The target is a bacterial PhnO-related protein, or possibly one domain of it: MQNFIVYGHCDKGIKFRPSDWTERLVNTHTTTQQSKQCVHVFNINGIKGIKVKTCLEETNLVLLNQILDFATSNNLVIKYIGRYDEKSD

The starting design is a 93-residue minibinder: QTAKEALKKLRKVVIKLIKKSKSKKLEQILDQLDILIPGLEIGIEPSEDILDQFINMIMSNKIIDKSFKKASLDVLKVFPNKNKTAQKILKNQ

The two are predicted to dock like this:
């Protein structure tokens, strides 16, 4: 598993309308210090997103699966950040 | 040079510096780069507030590395930014 980012942005420039989706996902399921450091909610130009680190798989697998299920069900853009992305582009 | 290209160059420098010595500030800069670069790839332009925060992060520093300073200045040049700190730095170049 690689670190990844989910943007509240559908394919081809359509903003995902529910504005509190990140808070709903993270606040409902995040309870421990260990899992909190593995999930980062952000907002760029009105587009909310979640950065997920690989440690979430070990600290809160339920939240990880719910983030992925939510993103795929709503066609949100997922960008993987890993050793490959760190080297070049 | 595009904004995306300038950010990617800065990211390469930041990664090299993090490998040499751990720095909370460099890690924070990398975290923002990891959000901004793929966001630009899908058409999300950072807001003025986000740009100001990022510019302050890369320019408010004790980092004296020559490659980091050059890459940071290239980023300042490619963004239409009204940040007073950034404009003062560009003026003194």
């Amino acid at each position: 598993m690689q670190n990844f980012i989910v943007y509240g942005h559908c394919d081809k420039g359509i903003k995902f309308r529910p504005s509190d989706w990140t808070e709903r996902l993270v606040n409902t399921h995040t309870t421990t210090q260990q899992s909190k450091q593995c999930v980062h909610v952000f907002n760029i130009n009105g587009i909310k997103g979640i950065k997920v680190k690989t440690c979430l798989e070990e600290t809160n697998l339920v939240l990880l699966n719910q983030i992925l299920d939510f993103a795929t069900s709503n066609n949100l853009v997922i960008k993987y950040i890993g050793r490959y992305d760190e080297k070049s582009d | 040079q595009t904004a995306k290209e300038a950010l990617k160059k800065l990211r390469k420098v930041v990664i090299k510096l993090i490998k040499k010595s751990k720095s909370k500030k460099l890690e924070q800069i990398l975290d923002q780069l990891d959000i901004l670069i793929p966001g630009l790839e899908i058409g999300i332009e950072p807001s003025e507030d986000i740009l100001d925060q990022f510019i302050n992060m890369i320019m408010s520093n004790k980092i004296i590395d020559k490659s980091f300073k050059k890459a940071s200045l290239d980023v300042l040049k490619v963004f239409p930014n009204k940040n007073k700190t950034a404009q003062k730095i560009l003026k003194n170049q």

The site lies across the target's strands and neighbouring loops. Target Ile5, Tyr7, Phe42, Ile44, Val77 and Ile81 offer hydrophobic surface, while Lys51, Lys53 and Lys79 supply positive charge. The binder meets it mainly with helix 2, the following loop and the start of helix 3. All structures and outcomes here reflect a prediction model's view of the interface, and none comes from the lab.

Grafting isoleucine 15 to asparagine and glutamate 45 to aspartate onto the starting design leaves its predicted grip about the same. Binder position 15, in helix 1, has no consistent target contact with either side chain. Loop position 45 hydrogen bonds to target Asn45 through the backbone, which probably explains why a shorter acid serves as well. Neither swap is kept.

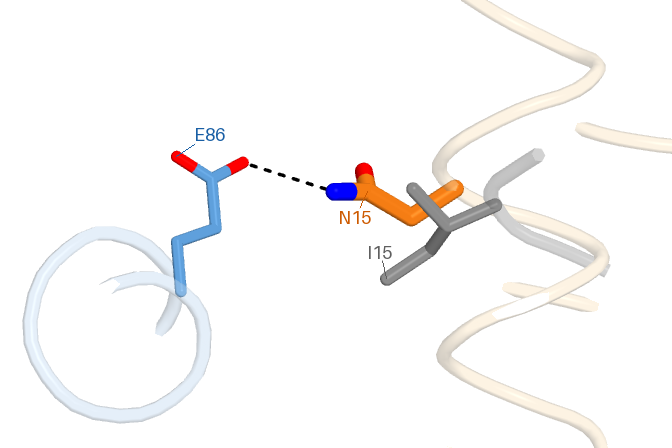
Isoleucine 15 to asparagine, with the old side chain gray, the new one orange and target Glu86 blue. Throughout, dashed lines are the polar contacts of just the one model drawn; a bond that most other predictions lack is treated as absent in the text.

If leucine 36 to methionine and isoleucine 50 to phenylalanine are made together, binding is predicted to be better. Position 36, in helix 2, only grazes target Ile44 before and after. Position 50, in helix 3, stays against that same residue, and an aromatic ring may cover it more fully. Elsewhere, binder Pro46 gains contact with target Ile44, binder Lys19 meets target Tyr84, and binder Asp31 adds a salt bridge to target Lys53. The gain cannot be assigned to one swap, and both go into the best design so far.

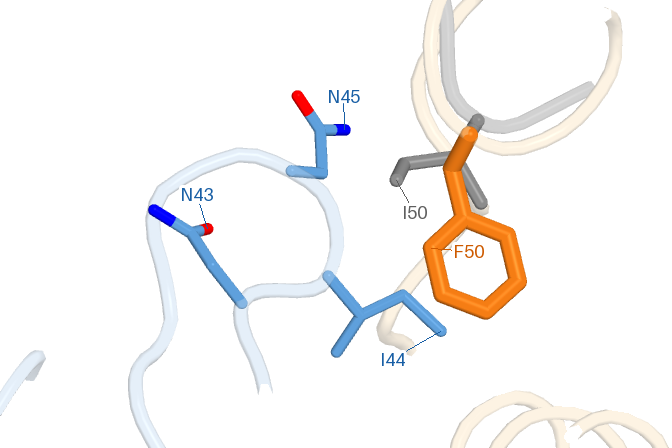
Isoleucine 50 to phenylalanine, with target Asn43, Ile44 and Asn45.

With lysine 19 to arginine on the binder, computed affinity roughly matches the best design so far. Both side chains reach from helix 1 to lie against target Tyr84. Each is long and positively charged, so the target probably sees little difference. Lys19 stays.

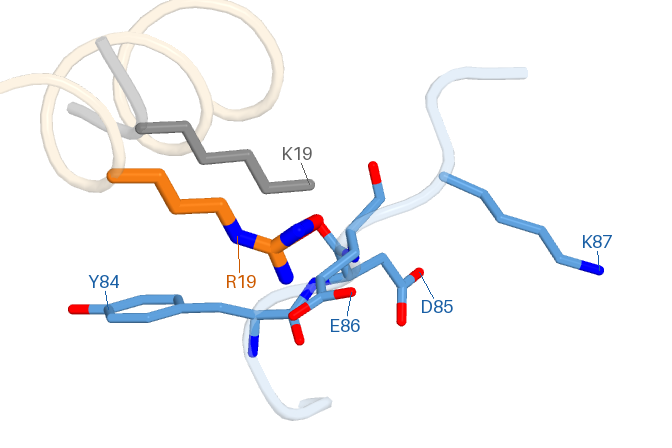
Lysine 19 to arginine, with target Tyr84, Asp85, Glu86 and Lys87.

Isoleucine 35 to glutamate seems to diminish modelled affinity. Binder Ile35, in helix 2, rests on target Phe42 and Ile44 and has a backbone hydrogen bond to target Tyr7. Glutamate keeps the Tyr7 and Phe42 contacts and adds a hydrogen bond to target His40, but leaves target Ile44, which binder Met36 now meets. The new bond probably does not repay the cost of placing a charge against hydrophobic surface. The swap is dropped.

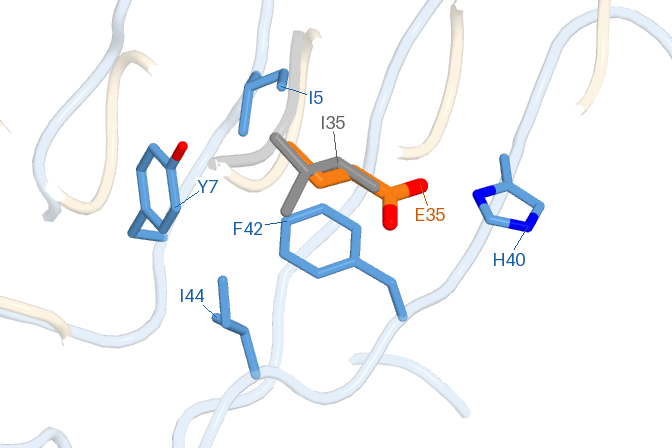
Isoleucine 35 to glutamate, with target Tyr7, His40, Phe42 and Ile44.

Grafting lysine 16 to histidine and aspartate 34 to leucine onto the best design so far greatly loosens its predicted grip. Position 16, in helix 1, makes no lasting contact either way. Binder Asp34, in helix 2, forms a salt bridge with target Lys51 and touches target Ile81. Leucine lies against target Ile81 and Tyr84 but cannot pair with the lysine. The binder shifts, bringing its Arg11 near the like charge of target Lys79 and parting its Asp31 from target Lys53. Poorer charge pairing is a plausible cause, though the swaps are not separated. Neither is kept.

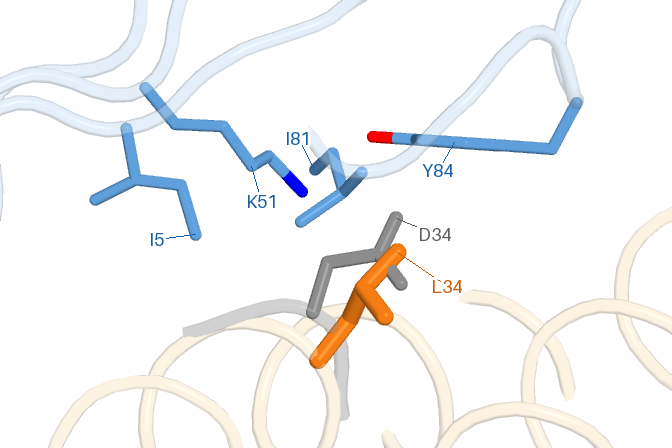
Aspartate 34 to leucine, with target Ile5, Lys51, Ile81 and Tyr84.

If isoleucine 35 to methionine and proline 38 to methionine are made, binding is expected to be far poorer. In the best design so far, these helix 2 residues sit centrally, Ile35 on target Phe42 and Ile44, and Pro38 on target Tyr7 and Lys79. The variant cannot be placed reliably on the target, so its contacts are unknown. Two long side chains may crowd a place where the helix runs close to the strands. Both swaps are discarded.

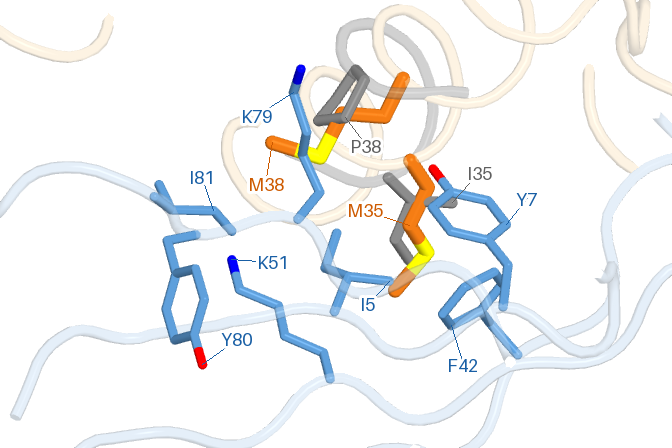
Isoleucine 35 to methionine and proline 38 to methionine, with target Ile5, Tyr7, Phe42 and Lys79.

With glycine 39 to tryptophan and isoleucine 44 to phenylalanine on the binder, computed affinity falls sharply. Binder Gly39, in helix 2, makes a backbone hydrogen bond to target Tyr7, and binder Ile44, in the loop, nestles among target Tyr7, His9, Ile44 and Ile47. No dependable arrangement emerges for the variant. Glycine lets a backbone approach closely, so tryptophan may not fit, but the added ring at 44 could also be responsible. Neither goes forward.

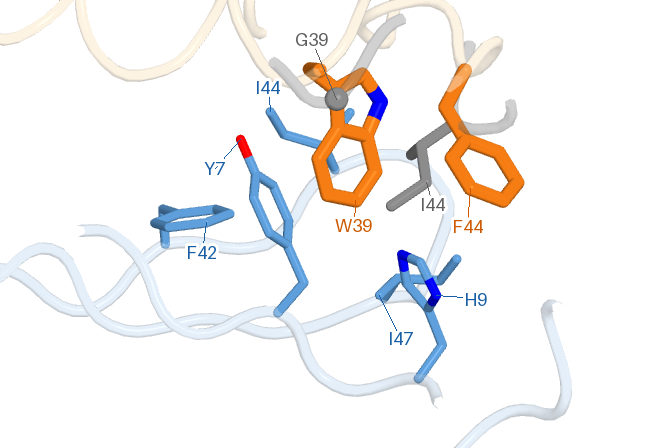
Glycine 39 to tryptophan and isoleucine 44 to phenylalanine, with target Tyr7, His9, Phe42, Ile44 and Ile47.

Aspartate 34 to methionine, together with serine 47 to histidine, seems to diminish predicted affinity. Like leucine, methionine at 34 touches target Ile81 and Tyr84 and gives up the salt bridge to target Lys51. In the binder's loop, His47 loses the contact serine makes with target Asn45. The binder moves, and its Ile44 slips off target Ile44 and Ile47. Either swap could contribute, although this is again a setback in which the acid at 34 is missing. Both are dropped.

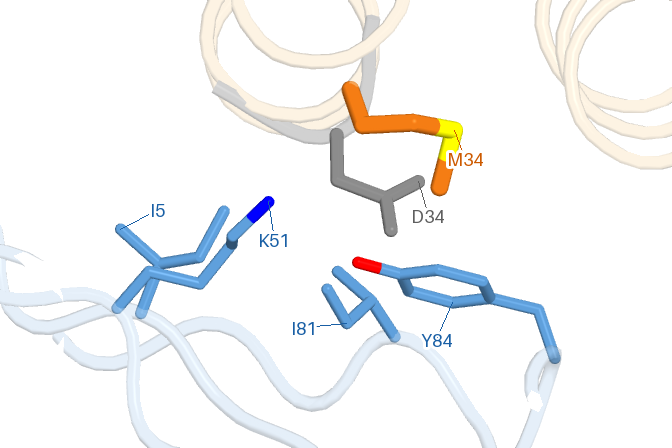
Aspartate 34 to methionine, with target Ile5, Lys51, Ile81 and Tyr84.

Adding glutamate 41 to lysine and proline 46 to asparagine loosens the modelled grip severely. Binder Glu41, in helix 2, just reaches target Lys79, and binder Pro46, in the loop, leans on target Ile44. The variant's placement is too uncertain to read. Lysine may be repelled by target Lys79, and losing proline may both relax the loop and remove a hydrophobic contact. Glu41 and Pro46 remain.

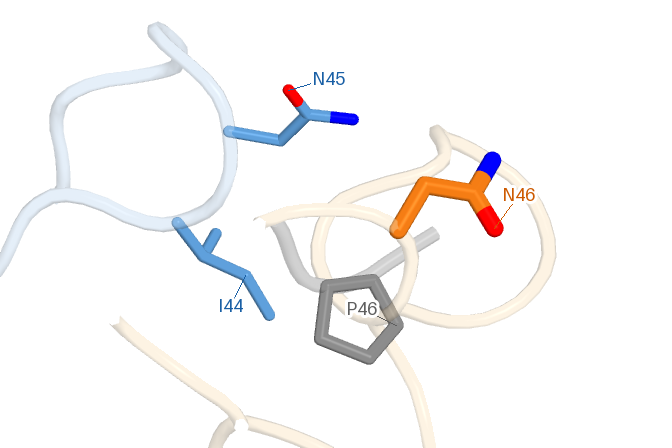
Proline 46 to asparagine, with the variant laid onto the earlier design's pose beside target Ile44 and Asn45.

If leucine 30 to methionine and aspartate 31 to tyrosine are made, predicted binding is poorer. Both sit in helix 2. Met30 picks up a contact with target Tyr84, while binder Lys19 loses its own. Tyr31 lies against target His40 and Lys51, replacing the aspartate's salt bridges to target Lys51 and Lys53. A neutral ring may be a poor substitute for an acid beside these lysines. The variant is set aside.

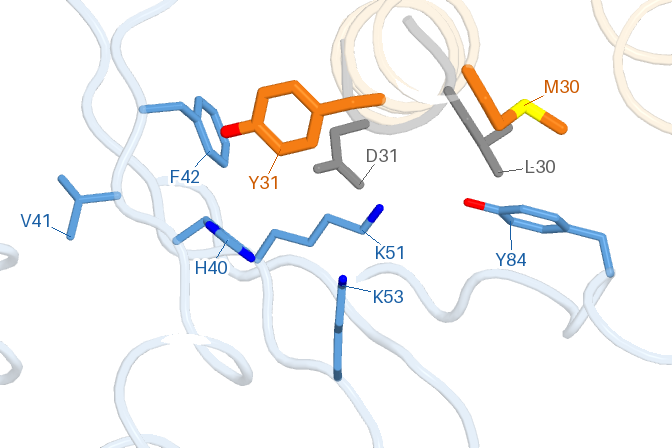
Leucine 30 to methionine and aspartate 31 to tyrosine, with target His40, Lys51, Lys53 and Tyr84.

With isoleucine 42 to threonine and isoleucine 44 to glutamate on the binder, computed affinity drops far below that of the best design so far. Binder Ile42, at the end of helix 2, covers target Tyr7 and Val77, and binder Ile44 fills the largely hydrophobic patch beside it. The variant finds no convincing position on the target. Polar side chains probably suit this surface badly, though the share of each swap is unknown. Both isoleucines stay.

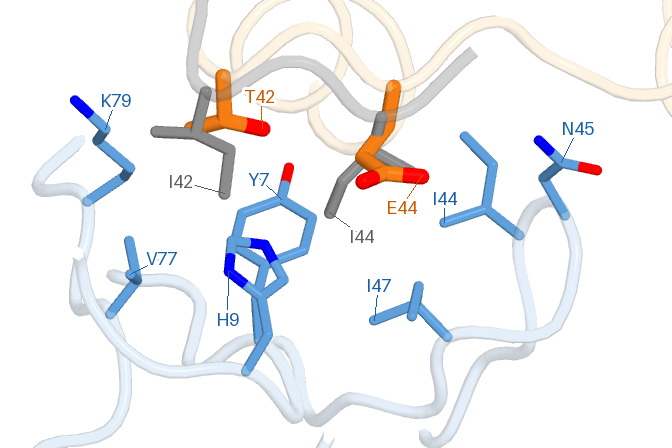
Isoleucine 42 to threonine and isoleucine 44 to glutamate, with target Tyr7, His9, Ile44, Ile47 and Val77.

Lysine 16 to histidine, together with phenylalanine 50 to leucine, seems to diminish modelled affinity. Position 16 again has no regular partner. Leu50 still touches target Ile44, but binder Pro46 no longer does, while binder Ile35 gains contact with target Ile5. The smaller side chain may cover this patch less well, though an effect of His16 cannot be excluded. Neither swap is kept.

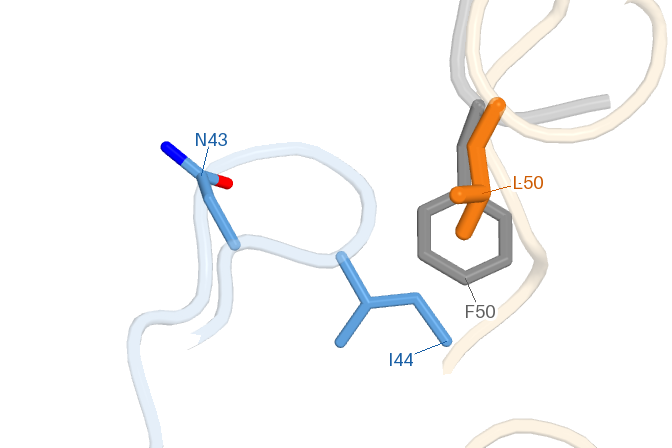
Phenylalanine 50 to leucine, with target Asn43 and Ile44.

Grafting phenylalanine 50 to alanine onto the best design so far greatly loosens its predicted grip. Alanine does not hold the contact with target Ile44, and binder Lys19 also comes away from target Tyr84. This lone swap shows that position 50 matters, and alongside the milder loss with leucine it suggests that hydrophobic bulk is what counts. Phe50 is retained.

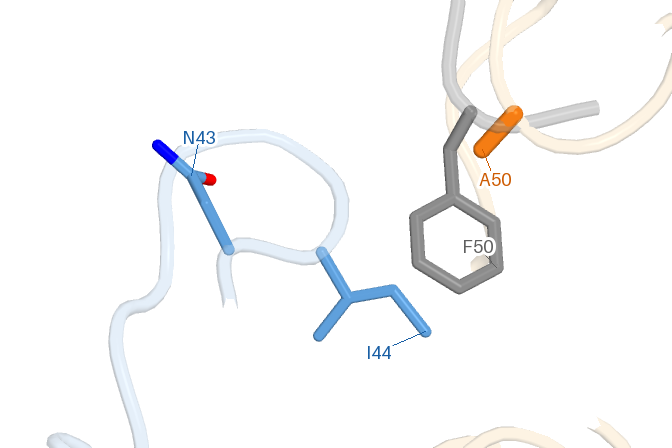
Phenylalanine 50 to alanine, with target Asn43 and Ile44.

If isoleucine 42 to alanine is made, binding is expected to be poorer. Where isoleucine sits firmly on target Tyr7 and Val77, alanine only brushes target His9, Val77 and Lys79. Binder Asp31 also loses its salt bridge to target Lys53. A methyl group is probably too small to cover this surface, and the swap is dropped.

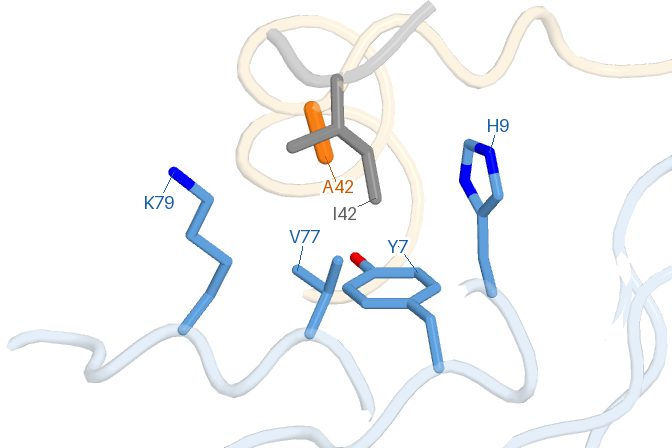
Isoleucine 42 to alanine, with target Tyr7, His9, Val77 and Lys79.

With leucine 30 to methionine alone, computed affinity is comparable to that of the best design so far. Neither side chain keeps a contact with the target here. This points to the tyrosine at 31 as the likely cause of the loss when the two swaps come together. Leu30 stays.

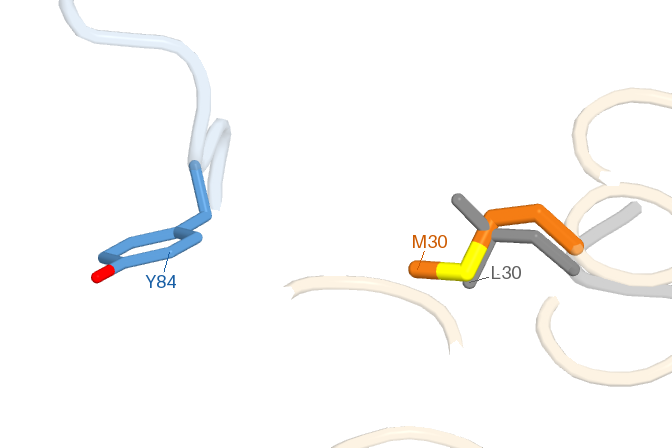
Leucine 30 to methionine, with target Tyr84.

Isoleucine 35 to valine seems to enhance predicted affinity. Valine preserves the backbone hydrogen bond to target Tyr7 and the contacts with target Phe42 and Ile44, and binder Asp31 now also rests on target His40. Being one carbon smaller but still branched and hydrophobic, valine may let helix 2 settle more snugly. Val35 joins the best design so far.

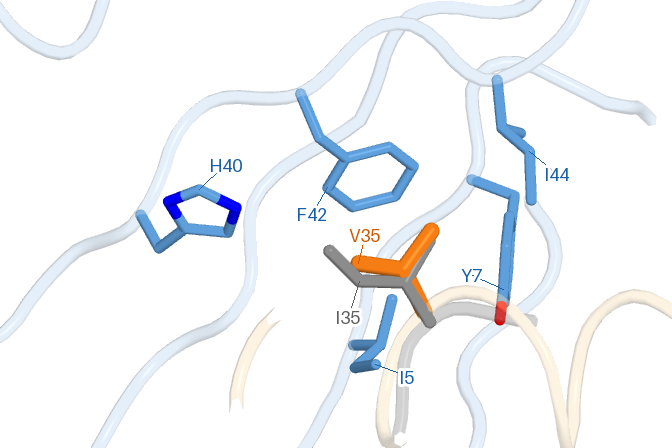
Isoleucine 35 to valine, with target Tyr7, His40, Phe42 and Ile44.

Grafting proline 38 to asparagine onto the best design so far improves its modelled grip. Asparagine keeps proline's contacts with target Tyr7 and Lys79 and adds target Ile5. Binder Glu41 now forms a salt bridge with target Lys79, and binder Phe50 reaches target Asn43. Proline tends to distort a helix, so a compact replacement may let helix 2 lie better along the strands. The swap is kept.

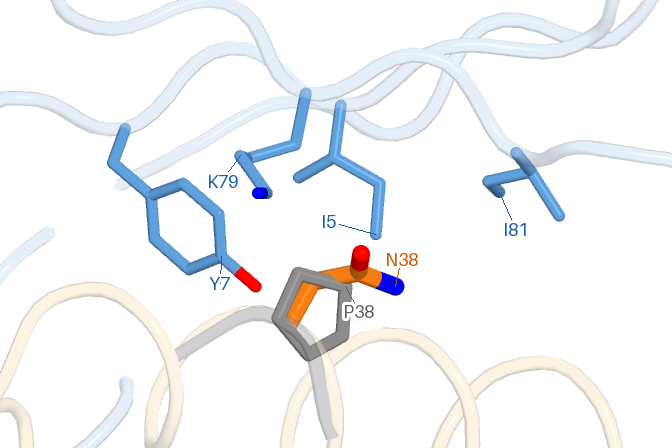
Proline 38 to asparagine, with target Ile5, Tyr7, Lys79 and Ile81.

The best design overall carries Val35, Met36, Asn38 and Phe50, has a confidently modelled interface and is predicted to bind far better than the start: QTAKEALKKLRKVVIKLIKKSKSKKLEQILDQLDVMINGLEIGIEPSEDFLDQFINMIMSNKIIDKSFKKASLDVLKVFPNKNKTAQKILKNQ

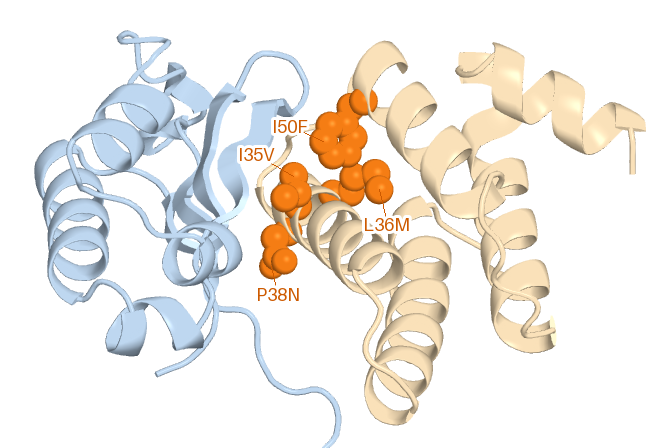
The final complex, with the target pale blue, the binder pale orange and the side chains that differ from the start as orange spheres.

The predictions favor a binder that lays a close-fitting, largely hydrophobic face over target Tyr7, Phe42 and Ile44. On the binder, that means a small branched side chain at 35, with valine preferred to isoleucine, a compact asparagine at 38, and probably glycine at 39, where the backbone bonds to target Tyr7. Isoleucines at binder 42 and 44 cover the surface around target Tyr7, while binder Pro46 and a large aromatic at 50 enclose target Ile44. Around this centre, the favored design places acids opposite the target's lysines: binder Asp31 and Asp34 at target Lys51, Asp31 also at target Lys53, and Glu41 at target Lys79.

The predictions disfavor a charge at binder 35 and smaller side chains at 42 or 50. Paired swaps, which give less certain evidence, also argue against extra bulk at 35, 38, 39 or 44, a charge at 44, and giving up the acids at 31, 34 or 41. The swaps tried at binder 15, 19, 30 and 45 make little predicted difference.